# Shaping a nanobody against an ABM domain-containing protein

A surface where a helix runs out into a loop poses a mixed chemical problem. Greasy side chains, polar groups and exposed backbone lie close together, and a binder must repay the cost of stripping water from whichever it covers. Here that surface belongs to an ABM domain-containing protein from an Actinomycetes bacterium, and the binder is a nanobody (VHH) with three binding loops, CDR1, CDR2 and CDR3.

Target sequence: MILIAGSFPVDGTKREAIIEATSAVRVATLAEDGCFEYRFSFACDDDNTVLIFEEWRDQEALTAHFSTPHLAAFQGQMVQFLVGAPSIDRYEASSKGTLR

Starting nanobody: QVQLQESGGGSVQAGGSLRLSCVASGSISGILSMDWYRQAPGKQRELVAGIFASGKTNYGDFVKGRFTISRDNAKNTVYLQMDSLKPEDTAVYYCAASYLFRITGEPDYWGHGTQVTVSS

None of these binders has been made or assayed, so all structures and outcomes are computed predictions. Each variant is built on the running best and compared with it. Residues are numbered sequentially along each chain, without an antibody numbering scheme.

## 1. F101Y

The CDR3 edit F101Y is predicted to impair binding. It adds a hydroxyl to the tip of the binder's aromatic ring, and such a group is costly to bury without a hydrogen-bond partner. Neither the starting design nor the variant can be placed reliably on the target, however, so contacts cannot confirm that explanation. Phe101 stays.

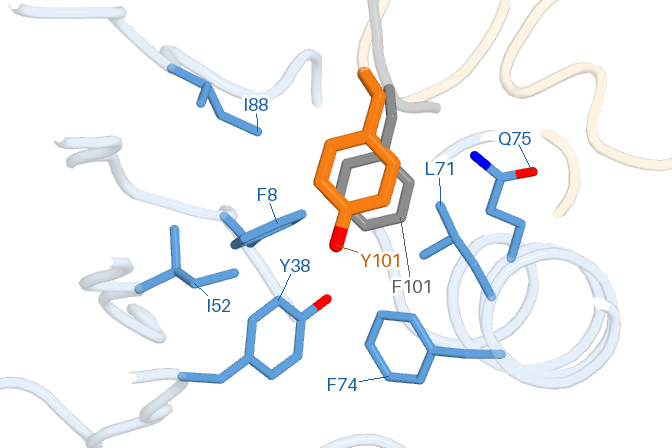
F101Y with nearby target residues including Phe74, Gln75 and Ile88, showing the old side chain in gray, the new one in orange and the target's residues in blue. The close-ups each come from a single predicted structure, whose polar contacts are dashed; some don't hold up in repeat predictions, and the text doesn't count them.

## 2. G30N

With G30N in CDR1, the variant is inferior by the score. Asparagine puts a polar amide where the binder had only a flexible glycine. The binding geometry is uncertain before and after, which leaves the cause open, and the edit is dropped.

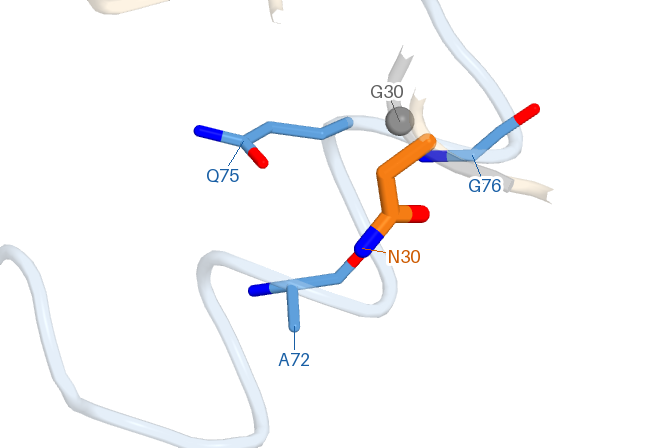
G30N beside target residues Ala72, Gln75 and Gly76.

## 3. L32A and L100T

Together, L32A in CDR1 and L100T in CDR3 are predicted to diminish binding. Both shrink a binder leucine, so lost hydrophobic surface is a plausible reason. There is no dependable model of the complex to check this against, and the two effects cannot be separated. Both leucines remain.

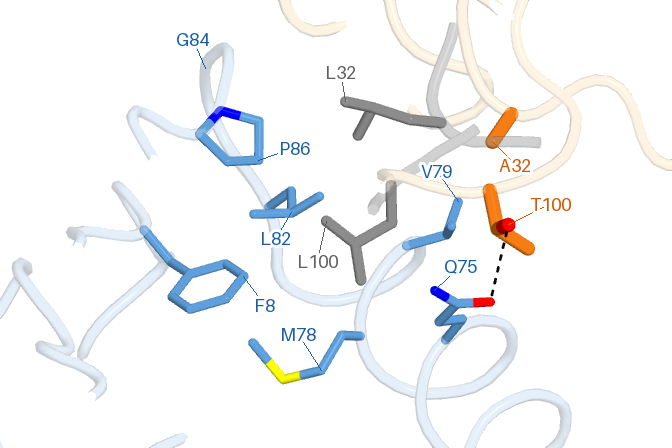
L100T and L32A among target residues including Gln75, Val79, Gly84 and Pro86.

## 4. G30N and F101K

Pairing G30N with F101K gives a variant that is inferior by the score. The CDR3 edit trades an aromatic ring for a flexible, charged chain, and the binder's placement stays unresolved. Because G30N is unfavorable alone, the loss cannot be assigned to the lysine. Neither edit is kept.

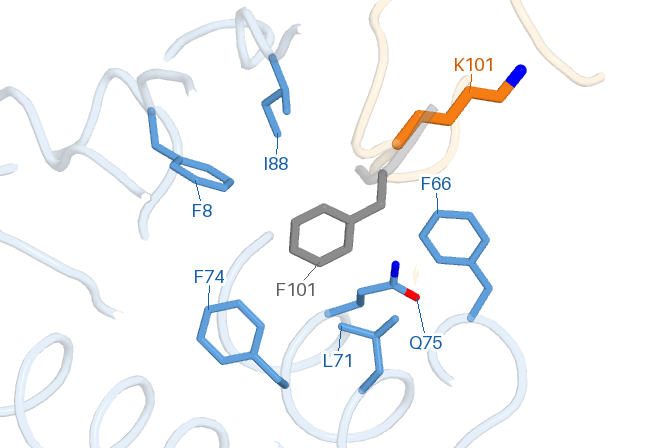
F101K with target residues including Phe74, Gln75 and Ile88.

## 5. S29T

S29T leaves predicted binding about the same. This conservative CDR1 edit retains the hydroxyl and adds a methyl group. Neither form has a well-defined position on the target, and the starting design remains the running best.

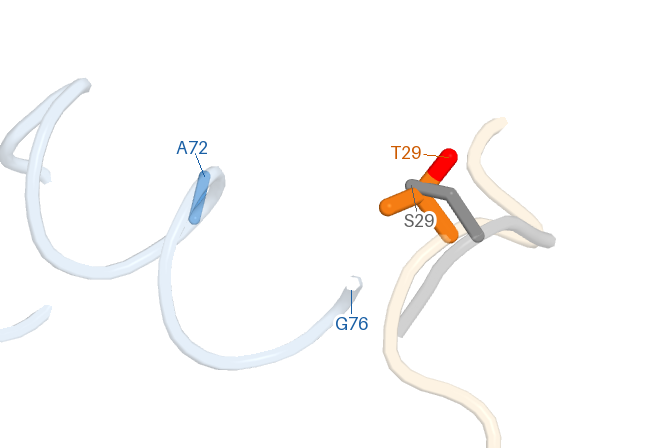
S29T near target residues Ala72 and Gly76.

## 6. Y99N

The CDR3 edit Y99N is roughly neutral by the score. That a small amide can replace a large aromatic group suggests the binder's Tyr99 ring contributes little at this stage, although the complex is still too uncertain for contacts to be read. The edit is not carried forward.

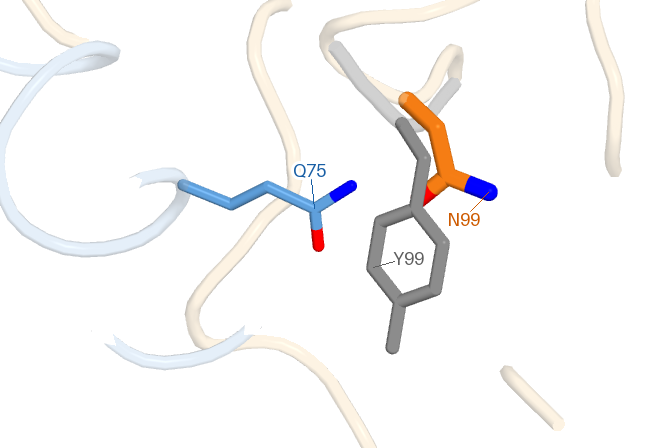
Y99N shown with target residue Gln75.

## 7. G30L

G30L in CDR1 is predicted to boost binding. The nanobody, previously without a reliable placement, now adopts a defined one in which its Leu30 rests against Gln75 of the target helix.

Although glutamine ends in a polar amide, its methylene groups offer a surface for nonpolar packing. Leucine probably has the reach and hydrophobicity to use that surface, which would also fit the poor result with the shorter, polar asparagine. This variant becomes the running best.

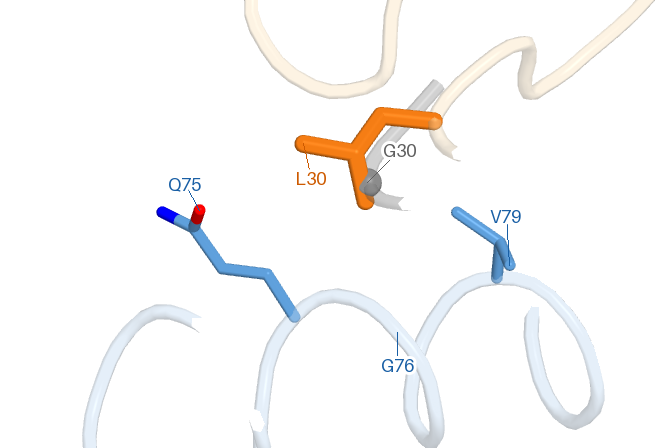
G30L beside target residues Gln75, Gly76 and Val79.

## 8. F52Y, A53G and S54G

The CDR2 edits F52Y, A53G and S54G are jointly predicted to improve binding. The binder's Tyr52 lies against target Val83 and Gly84, as phenylalanine did. At position 53, alanine's packing against target Val79 gives way to a glycine that only grazes Lys14, Val79, Gln80 and Leu82. The binder's Ser54 had a hydrogen bond to the backbone of target Leu82, and Gly54 makes that link through its own backbone. In CDR1, Leu32 gains contact with target Gly84.

A trimmer, more flexible turn may let the binder settle better against the target loop, but no single edit can be credited. All three enter the running best.

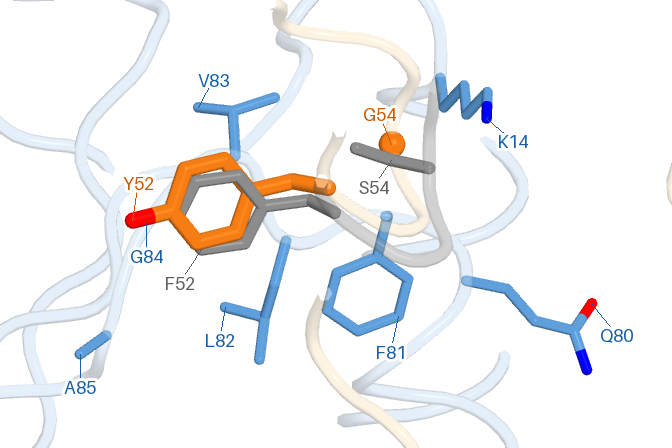
S54G and F52Y with target residues including Leu82, Val83 and Gly84.

## 9. K56M

K56M in CDR2 is predicted to impair binding severely. The binder's Lys56 leans on target Val83, whereas the methionine variant no longer has a trustworthy placement at all.

Methionine might seem a natural partner for valine, being about as long as lysine and nonpolar. The result suggests that lysine's charged, water-exposed tip also matters, though no specific partner for it is evident. Lys56 is retained.

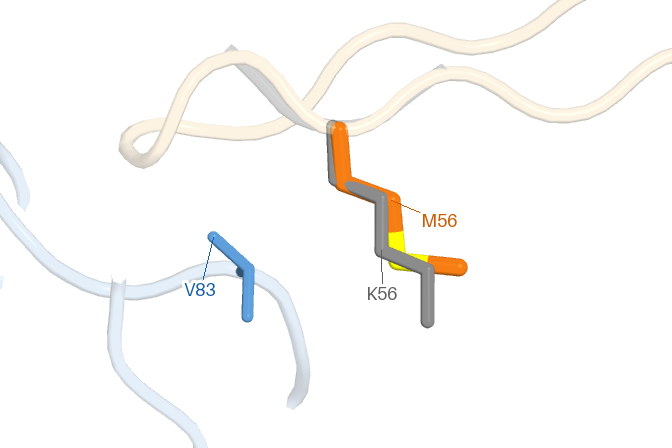
K56M and target residue Val83, with the variant overlaid on the earlier design's pose.

## 10. R102G

The variant carrying R102G in CDR3 is superior by the score. Neither arginine nor glycine touches the target consistently here, so the contacts do not explain the gain. Removing a bulky, charged side chain might help the neighboring Leu100 and Phe101 to seat themselves. Gly102 is carried forward.

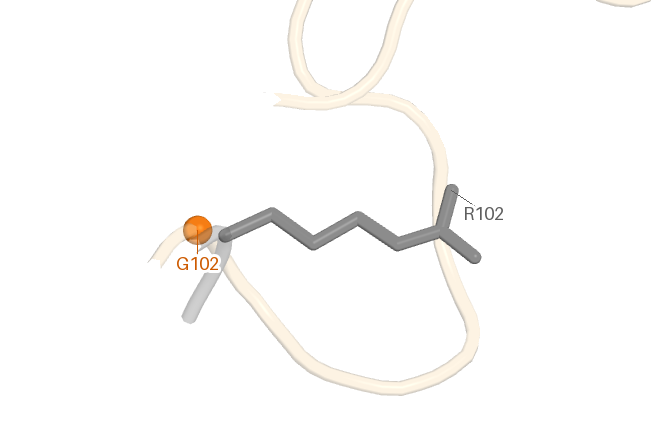
R102G, with no target residue close enough to be drawn.

## 11. T57K and I103K

Combining T57K in CDR2 with I103K in CDR3 is predicted to boost binding. Both positions lack a lasting target contact before and after, leaving the cause and each edit's share unknown. Lysine generally suits exposed positions, but a simple preference for positive charge is doubtful, since removing Arg102 is also favorable. Both lysines join the running best.

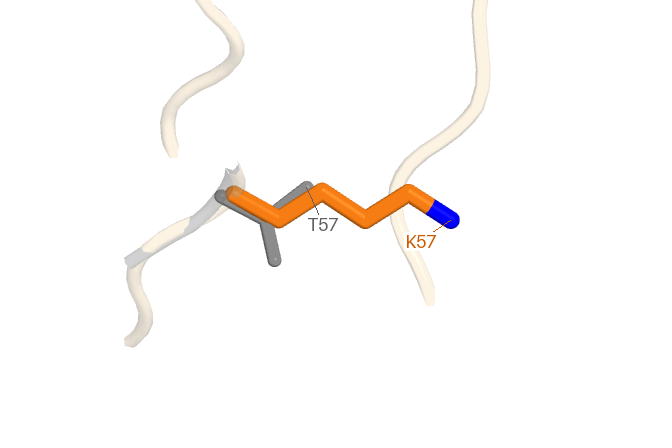
T57K, with no target residue within drawing range.

## 12. L30V, G53Q and F101W

With L30V, G53Q and F101W, one edit in each CDR, the variant is far inferior by the score. The binder's Val30 still meets target Gln75, and Gln53 presses against target Val79 where glycine made only glancing contact. Trp101 keeps phenylalanine's contacts with target Pro86 and Ile88 but loses Gln75. The binder's Leu32 also parts from target Gly84.

That loss at an unedited position suggests that added bulk at 53 or 101 shifts the whole binder, although the shorter valine may contribute too. The running best is unchanged.

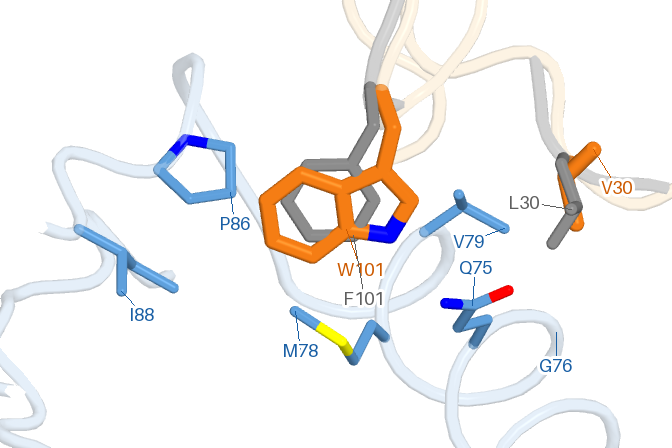
F101W and L30V with target residues including Gln75, Pro86 and Ile88.

## 13. L30Y, G53Q and L100Y

The combination of L30Y, G53Q and L100Y is predicted to diminish binding sharply. In the running best, Leu30 contacts target Gln75, Gly53 brushes target Val79, Gln80 and Leu82, and Leu100 nestles against target Gln75, Val79 and Pro86. After the edits, no reliable arrangement of the complex remains.

Each edit adds size and polarity at the interface, so crowding is a reasonable inference. G53Q is shared with the previous variant, which makes it suspect, but it is never tested alone. All three edits are discarded.

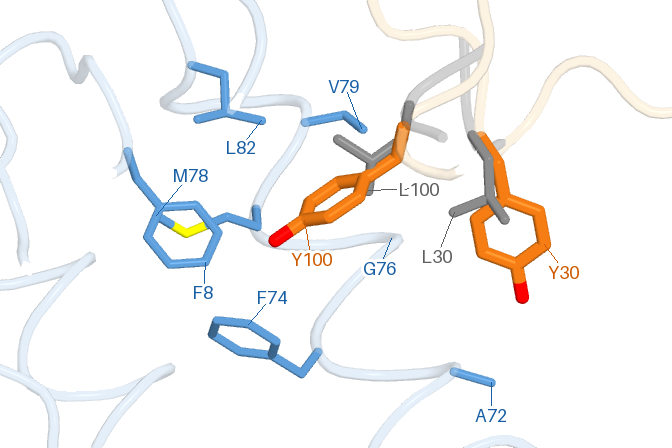
L100Y and L30Y among target residues including Gly76, Met78 and Val79.

## 14. S33R, N58D and Y99R

Introducing S33R in CDR1, N58D in CDR2 and Y99R in CDR3 is predicted to improve binding. None of the old or new residues holds a steady contact with the target, so there is no direct structural explanation. The new charges might influence loop conformation or longer-range electrostatics. The three are carried forward as a group.

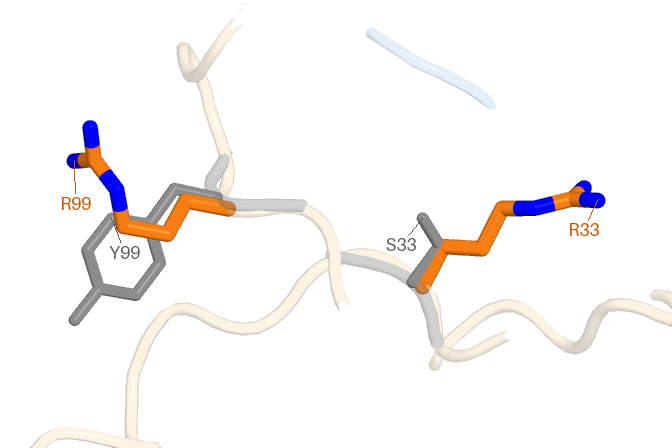
S33R and Y99R, with no target residue near enough to appear.

## 15. Y52S

Y52S in CDR2 makes the design far inferior by the score. The binder's Tyr52 spans target Val83 and Gly84, while serine reaches only Val83. Glycine leaves its backbone open to a flat ring, and losing that cover probably accounts for the drop. Serine also bears a hydroxyl and phenylalanine makes the same contacts as tyrosine, so the ring appears to be the important feature. Tyr52 stays.

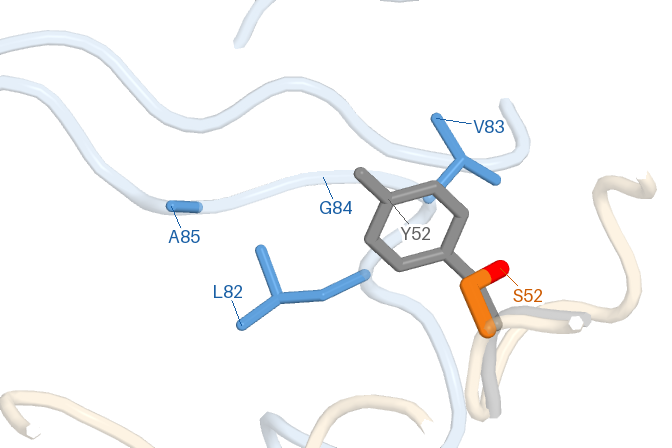
Y52S beside target residues Leu82, Val83, Gly84 and Ala85.

## 16. G54S and K57I

The CDR2 edits G54S and K57I leave predicted binding essentially unchanged. Like Gly54, the binder's Ser54 hydrogen-bonds to the backbone of target Leu82. It adds a backbone hydrogen bond to Lys14, a backbone-to-backbone bond with Val79 and packing against Phe81 of the target. Position 57 still has no stable contact, and the binder's Leu32 loses its hold on target Gly84.

The new bonds may merely offset that lost packing and the cost of displacing water, though an effect of K57I cannot be excluded. Neither edit is adopted.

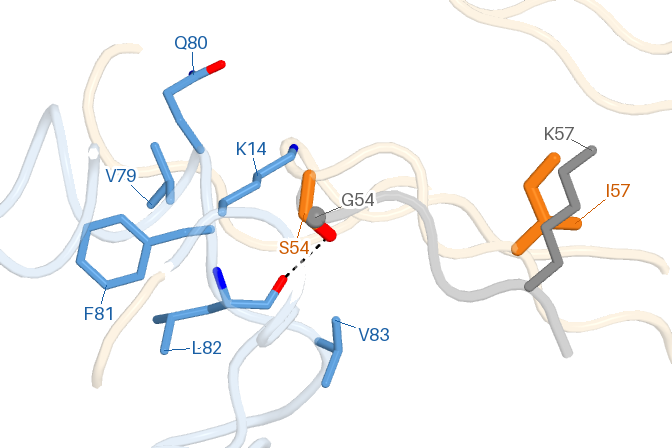
G54S and K57I with target residues including Lys14, Val79, Phe81 and Leu82.

## The overall best and what the target wants

Variant 14 is the overall best, far superior to the start by the score and with a confidently predicted interface. It carries G30L, S33R, F52Y, A53G, S54G, T57K, N58D, Y99R, R102G and I103K.

Final nanobody: QVQLQESGGGSVQAGGSLRLSCVASGSISLILRMDWYRQAPGKQRELVAGIYGGGKKDYGDFVKGRFTISRDNAKNTVYLQMDSLKPEDTAVYYCAASRLFGKTGEPDYWGHGTQVTVSS

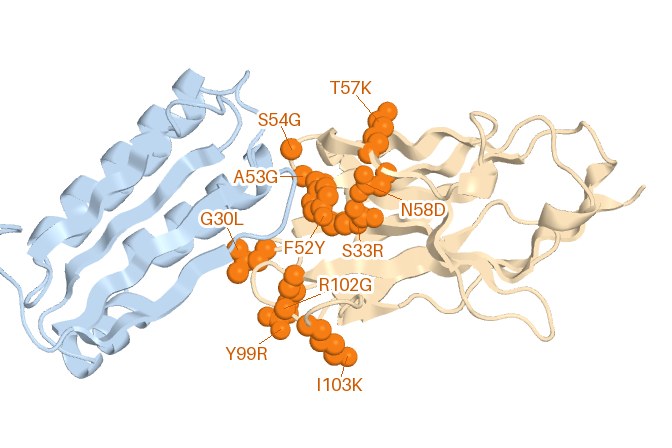
The whole final complex, with the target in pale blue, the binder in pale orange and the side chains that differ from the start as orange spheres.

The predictions favor well-fitted, largely nonpolar packing across the target's helix and adjoining loop. On the helix side, binder position 30 is best served by leucine against Gln75, and position 100 by leucine against Gln75, Met78, Val79 and nearby Pro86. Position 101 favors a plain phenylalanine ring against target Pro86 and Ile88.

Along the loop, the favored binder has Leu32 against target Leu82, Gly84 and Ala85, an aromatic ring at 52 over Val83 and Gly84, and Lys56 beside Val83. Small residues suit positions 53 and 54, the latter hydrogen-bonding to the backbone of target Leu82. Outside the contact surface, glycine at 102 and the grouped charged edits are favored for reasons that remain unclear.

The predictions argue against asparagine at 30, serine at 52, methionine at 56 and tyrosine at 101. They also disfavor shrinking Leu32 and Leu100 together, and combinations that enlarge position 53 along with other interface residues. Extra hydrogen bonds are not necessarily expected to help when existing packing is given up for them.